The starting design is a 119-residue nanobody, modelled against a bacterial target, the restriction system protein Mrr-like N-terminal domain-containing protein.

Target sequence: MEAEVASAITESELYVPLLQILDKAPGGFMTTAAIVVELENLFQPEGIDAEILKNRSDTHFSQKVRNIISHKNVPGNPINDGLVIYHSKRHGLEITDAGRAYLKRKGL

Starting nanobody: EVQLVESGGGVVQPGGSLRLSCAASGSIDSILTSAWYRQAPGKQRELVALILLNGGRRSADSVKGRFTISRVNAKDTVYLQMNSLRPEDTALYYCYMHIFSGGRFRGYWGQGTLVTVSS

A model of the two together, with the target as the first chain:
């Protein structure tokens, strides 16, 4: 059993909140940079997650958000599972009809 | 456009309980995160507990098992049930909500409600 807020936020904890902000966004699309900002506002990261990455200007939390794209081939990942489309040319993510249906089935 | 109003603070003996409320009013599409922060004199403001739109909850280790965050979406209201209160819980408690409204995501803060735990 892990301590609640004292421990790091996991990548998988980001999946449903990601779908929820994309569902609200115009056209179901947000840039990766905008997603980082909004997920930071939702999760209010502290401790290790708020620390700046070595030799970078972003945080460990922001890297976890970007890792959703890096791990797009992992089962359970929303891109892998067809709930989200990654648009490399537009530098962002778009929720699919399957993603919106997933949220409705969960009552979200 | 959105205002948050906290209530429920007061003076209580150690071991007592209080329930804080925070009601949002104005033009609201969706409340994505609701949270309680606190700030004791001479200390930095700290996150106490939060609840996400998906129902996920997180809380500070110092209050784990004693404080419970909850919400009633129909009333745009979030609550903090504080049990087994200790003198170190004395602080000004602030409500925070991250809200989607008017096509935009924005964070809002309440004015704070004071909790004093003393015998």
């Amino acid at each position: 059993m892990e301590a609640e807020v004292a421990s790091a936020i996991t990548e998988s904890e980001l999946y449903v909140p990601l779908l929820q902000i994309l569902d609200k966004a115009p056209g179901g699309f947000m840039t990766t940079a905008a997603i980082v900002v909004e997920l930071e506002n939702l999760f209010q990261p502290e401790g290790i997650d708020a620390e700046i990455l070595k030799n970078r200007s972003d945080t460990h939390f922001s890297q976890k958000v970007r890792n959703i794209i890096s791990h797009k081939n992992v089962p359970g990942n929303p891109i892998n599972d067809g709930l989200v489309i990654y648009h490399s040319k537009r530098h962002g993510l778009e929720i699919t009809d399957a993603g919106r249906a997933y949220l409705k089935r969960k009552g979200l | 456009e959105v205002q948050l109003v906290e209530s429920g603070g007061g003076v209580v003996q150690p071991g007592g309980s209080l329930r804080l409320s925070c009601a949002a009013s104005g033009s609201i599409d969706s409340i994505l995160t609701s949270a309680w922060y606190r700030q004791a004199p001479g200390k930095q403001r700290e996150l106490v507990a939060l609840i996400l739109l998906n129902g996920g909850r997180r809380s500070a280790d110092s209050v784990k098992g004693r404080f419970t965050i909850s919400r009633v979406n129909a009333k745009d209201t979030v609550y903090l049930q504080m049990n087994s209160l200790r003198p170190e819980d004395t602080a000004l408690y602030y409500c925070y909500m991250h809200i989607f409204s008017g096509g935009r995501f924005r964070g809002y803060w309440g004015q704070g409600t004071l909790v004093t735990v003393s015998s």

All structures and outcomes here come from computing and comparing predicted interfaces, not from measurement. Numbering runs sequentially along each chain rather than by an antibody scheme, and residues belong to the binder unless marked as the target's.

All three CDR loops meet at target L42, a helical residue touched by L32, T33, L52 and H98. F100 and F105 rest against target K24, while Y37 and Y96 hydrogen-bond to target Q44 in a loop. Salt bridges join D29 to target K24 and R58 to target E13. Each round alters the parent sequence, meaning the best design so far.

Q: What verdict would you give R58M for binding the target?

A: Unfavourable; predicted binding drops sharply. In CDR2, R58 pairs with target E13, and the variant cannot be placed reliably. Methionine is long but uncharged, so the loss of arginine's polar tip is a likely cause.

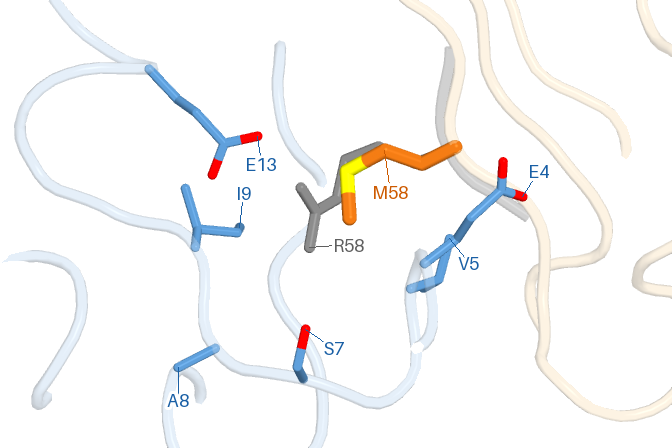
R58M laid onto the parent's pose near target I9 and E13, with the old side chain gray, the new one orange and target residues blue. Throughout, dashed lines are the polar contacts of just the one model drawn; the text follows the consensus of the predictions, so the two can differ.

Q: Is N54F a gain-of-affinity substitution?

A: No, it greatly reduces predicted affinity. N54 in CDR2 lies against target V16 and L108. Those hydrophobic neighbours might seem to welcome phenylalanine, but no dependable pose emerges, perhaps because the ring is too bulky.

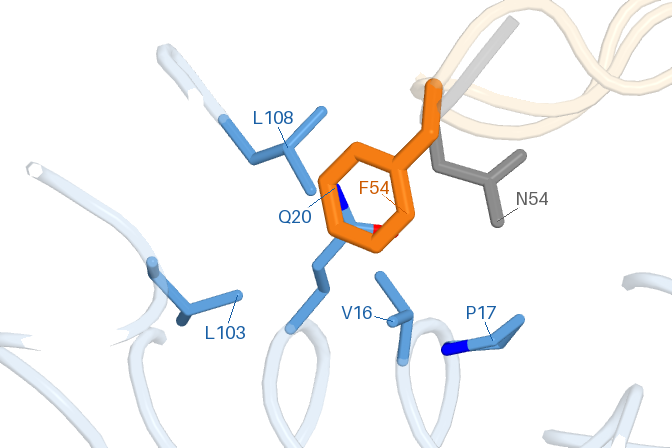
N54F laid onto the parent's pose, near target V16, P17 and L108.

Q: Is the S30A variant likely to gain or lose affinity?

A: It is predicted to lose affinity. S30 in CDR1 only grazes target K24, yet removing its hydroxyl leaves the binding mode uncertain. So faint a contact does not explain the result.

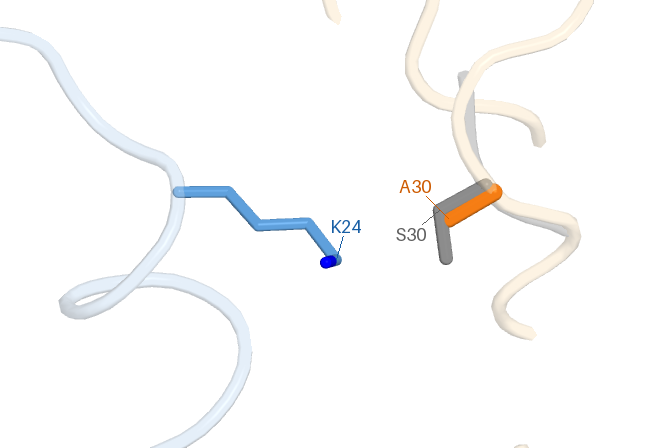
S30A beside target K24.

Q: How would you judge G107N for binding the target?

A: Favourable; predicted binding rises a great deal. G107 in CDR3 has no stable contact, whereas asparagine hydrogen-bonds to target N41. Y96 also gains a bond to the backbone of target N41, and L32 reaches target K24. These additions appear to outweigh losing the D29 salt bridge and the contact of N54 with target L108. G107N enters the parent sequence.

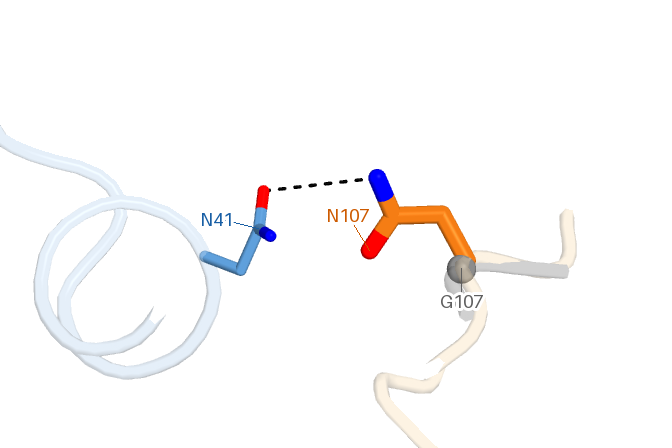
G107N beside target N41.

Q: Is T33S+G56I a gain-of-affinity pair?

A: Yes, predicted affinity improves. Serine in CDR1 retains a hydroxyl and, like threonine, touches target L42 and bonds to its backbone. Isoleucine in CDR2 leans on target E13, where glycine had no steady contact. The D29 salt bridge returns and N54 meets target P17 and L108, though L32 leaves target K24. Neither substitution can be credited alone, and both are carried forward.

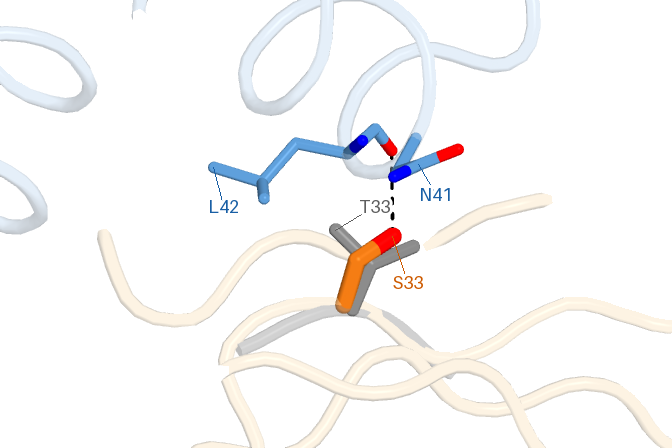
T33S with target N41 and L42.

Q: Would you expect L32F+L53Y+Y96I+N107K to gain or lose affinity?

A: A large loss is predicted, with no trustworthy pose. Larger rings replace L32 and L53, which touch target L42 and Q20 respectively. In CDR3, the groups that hydrogen-bond to target N41 and Q44 disappear. Crowding, lost bonds or both could be responsible.

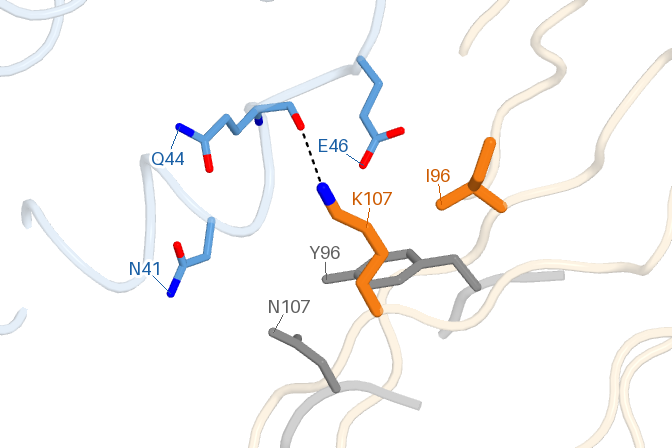
N107K and Y96I with target N41, Q44 and E46.

Q: What is your verdict on S30A+L52V?

A: Neutral; predicted binding is about flat. A30 brushes target K24 as serine does, and the smaller V52 in CDR2 still covers target L42 and F43. R58 gains a bond to the backbone of target F43 and F105 reaches target M30, without evident benefit. The parent sequence stays.

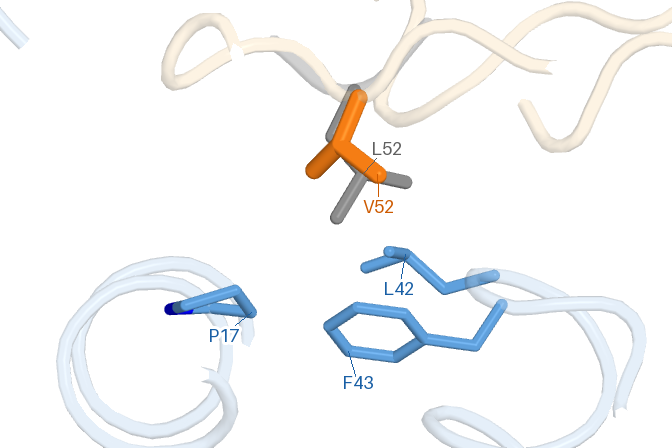
L52V with target P17, L42 and F43.

Q: Does L50Y+F105Y bring a gain in affinity?

A: No, predicted affinity falls steeply. L50 in CDR2 touches target F43 and Q44, but tyrosine keeps only the former. Y105 in CDR3 bonds to the backbone of target I21 while leaving target K24. L47 also lets go of target E46, and N107 loses its bond to target N41. The larger side chains may disturb the surrounding fit.

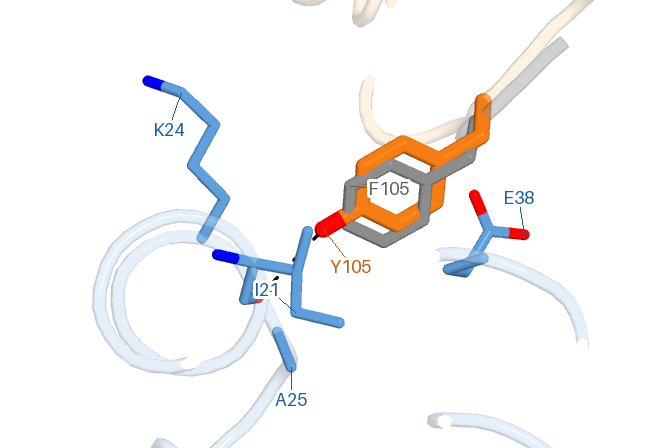
F105Y with target I21, K24, A25 and E38.

Q: Is F100D likely to gain or lose affinity for the target?

A: It is expected to lose affinity. Aspartate in CDR3 still touches target K24 but forms no salt bridge, and D29 loses its own bridge to that lysine. N54 leaves target L108, while L32 and F105 add contacts. A ring probably covers the lysine's hydrocarbon stem better than a short, charged group does.

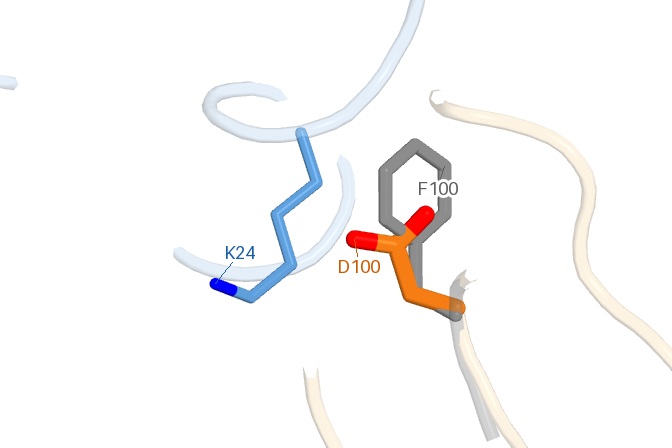
F100D beside target K24.

Q: What verdict would you give S30P+L32R+S33A+L50N?

A: Unfavourable; computed binding is far weaker, and the nanobody finds no convincing position. In the parent sequence, L32 and S33 hold target L42, and L50 lies on target F43 and Q44. The variant brings charged or polar groups to this largely hydrophobic patch, removes the S33 hydroxyl and constrains CDR1 with proline. Any of these could contribute.

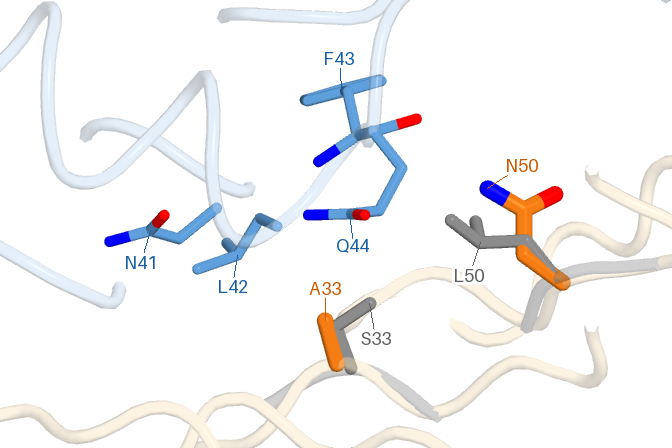
L50N and S33A laid onto the parent's pose, near target N41, L42, F43 and Q44.

Q: Is L50F+L52I a gain-of-affinity pair?

A: No, it reduces modelled affinity. I52 preserves the contacts with target L42 and F43, while F50 keeps target F43 but loses target Q44. The backbone of L47 no longer bonds to target E46, and R58 leaves target I9. The resemblance to the L50Y round suggests, without proving, that a ring fits poorly at position 50.

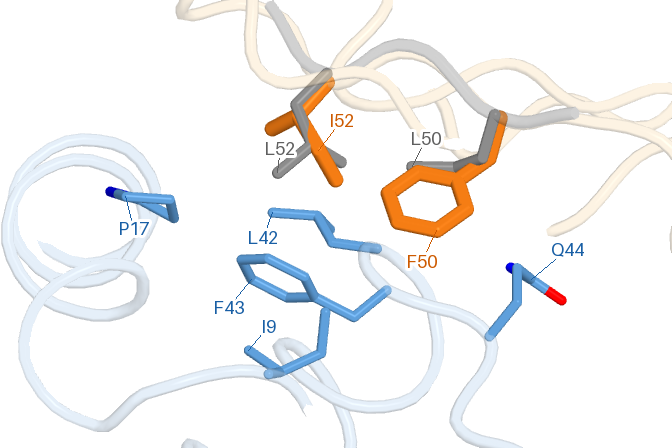
L50F and L52I with target L42, F43 and Q44.

Q: How would you assess the affinity of L53Y+R58L+Y96S+H98Y?

A: It is predicted to fall heavily, and the pose shifts. Y53 trades target Q20 for L108, L58 loses arginine's bond to the backbone of target S7, and the short S96 gives up the bonds to target N41 and Q44. Y98 keeps histidine's contacts. Framework residues Y37 and L47 lose their bonds to target Q44 and E46, and new packing around target P45 apparently cannot compensate.

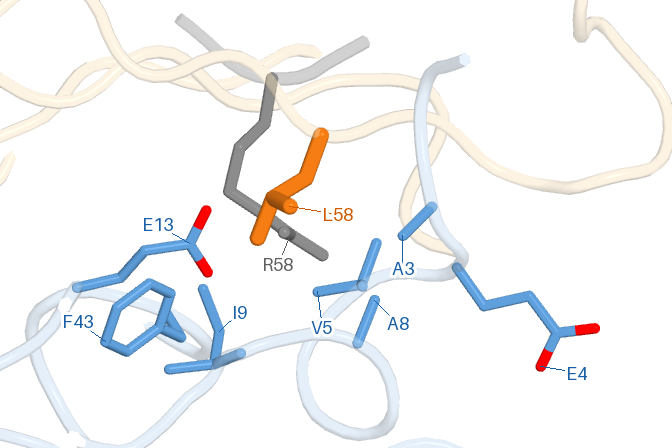
R58L with target I9, E13 and F43.

Q: How would you judge L50P+F100Y for binding?

A: Unfavourable; predicted binding goes far down, with no settled pose. Y100 retains the kind of ring that lies on target K24. P50 removes both the leucine covering target F43 and Q44 and a backbone hydrogen-bond donor, making it the likelier culprit, though this round cannot separate them.

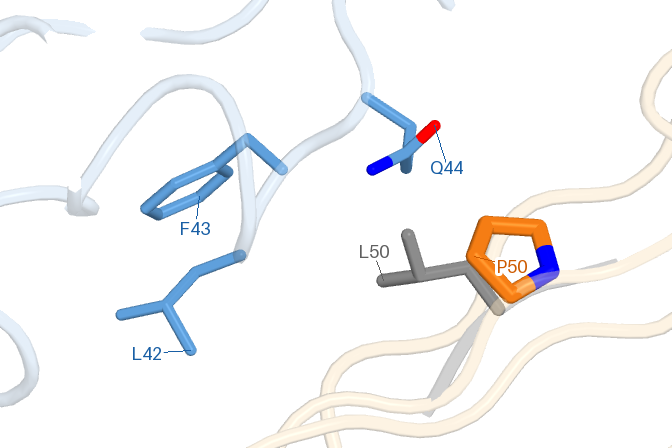
L50P with target L42, F43 and Q44.

Q: Does L50K+L52S bring a gain in affinity?

A: No, computed affinity is much lower, and the complex cannot be modelled with confidence. Both leucines touch target F43, and L52 also meets target L42. A charged lysine and a small polar serine are probably poor partners for that oily surface.

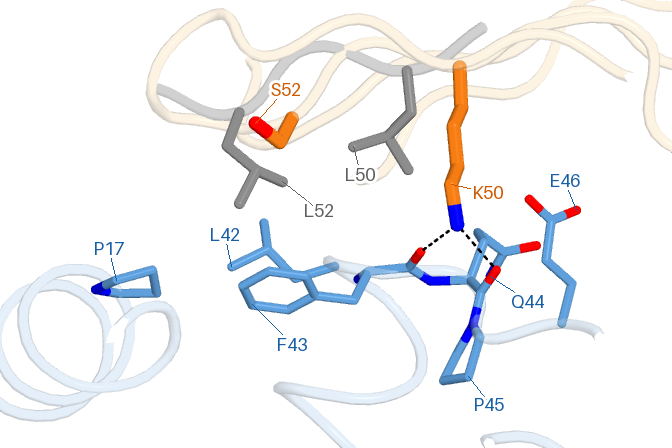
L50K and L52S with target L42, F43 and Q44.

Q: Is L52V alone likely to gain or lose affinity?

A: Likely neither; predicted affinity holds. Valine maintains leucine's contacts with target L42 and F43, and F105 again reaches target M30. A smaller branched hydrophobic side chain seems sufficient here, but the parent sequence is unchanged.

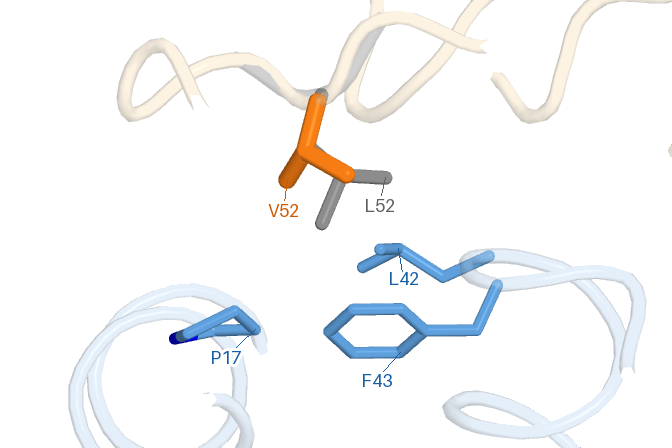
L52V beside target P17, L42 and F43.

Q: What is your verdict on S33T+L52P+N54D+I56G?

A: Unfavourable; predicted binding drops greatly, leaving no reliable pose. S33T and I56G undo an earlier improvement, removing the side chain that rests on target E13. P52 may distort CDR2 over target L42 and F43, and D54 puts a charge by the nonpolar target V16, P17 and L108. Their separate shares are unknown.

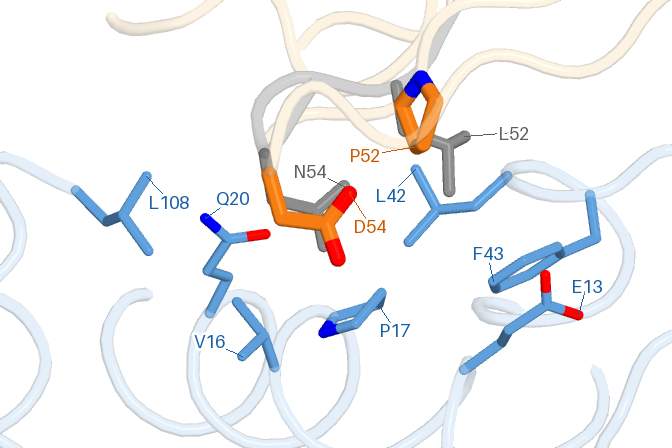
N54D and L52P with target V16, P17, L42, F43 and L108.

Q: Is S30A+L52V+N54P+H98F a gain-of-affinity combination?

A: Yes, predicted affinity improves. A30 and V52 keep their predecessors' contacts. P54 has no steady contact, but neighbouring L53 takes over target V16 and L108. F98 in CDR3 swaps a hydrogen bond to target E38 for packing against it, while still covering target N41 and L42. R58 gains a bond to the backbone of target A8, although the D29 salt bridge, the L47 bond to target E46 and the L50 contact with target Q44 go. Since S30A+L52V is neutral, the gain probably involves N54P, H98F or both. All four are kept.

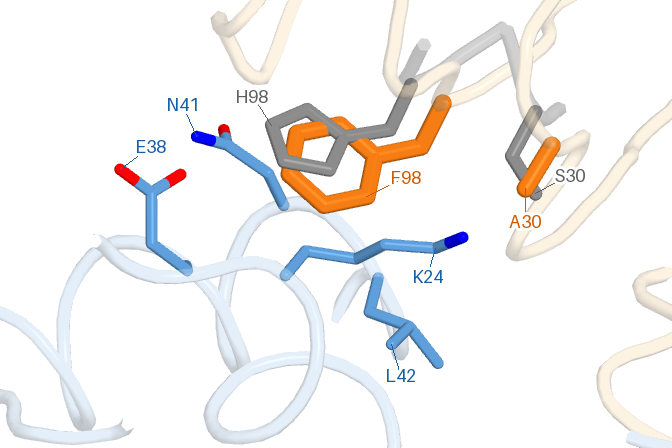
H98F and S30A with target K24, E38, N41 and L42.

The best design overall is S30A+T33S+L52V+N54P+G56I+H98F+G107N. It has a confidently modelled interface and is predicted to bind far better than the start.

Final sequence: EVQLVESGGGVVQPGGSLRLSCAASGSIDAILSSAWYRQAPGKQRELVALIVLPGIRRSADSVKGRFTISRVNAKDTVYLQMNSLRPEDTALYYCYMFIFSGGRFRNYWGQGTLVTVSS

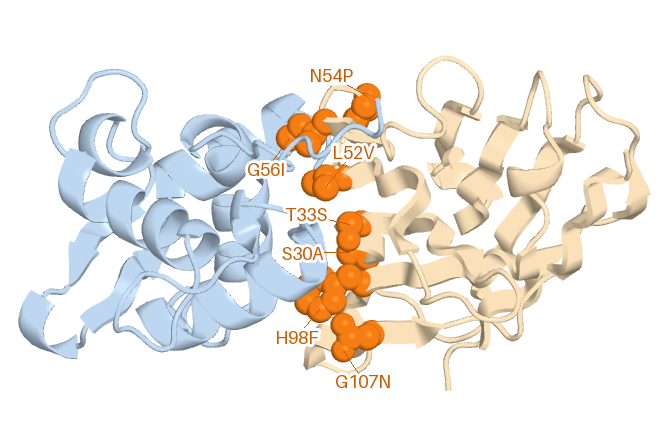
The whole final complex, with the target pale blue, the binder pale orange and side chains that differ from the start as orange spheres.

The predictions favour a binder that covers target L42 and F43 with nonpolar side chains: leucine at 32 and 50, leucine or valine at 52, and a ring at 98. Around this patch they favour hydrogen-bonding partners, with S33 on the backbone of target L42, Y37 and Y96 on target Q44, and N107 on target N41, the only substitution shown to help by itself. Farther out, they favour arginine at 58 near target E13 and phenylalanines at 100 and 105 along target K24. I56 and P54 have support only in combination with other changes.

The predictions argue against removing the charge at 58, placing a bulky ring at 54 or putting aspartate at 100. Every variant that replaces L50 or Y96 also fares worse, though always alongside other substitutions, so both are best kept.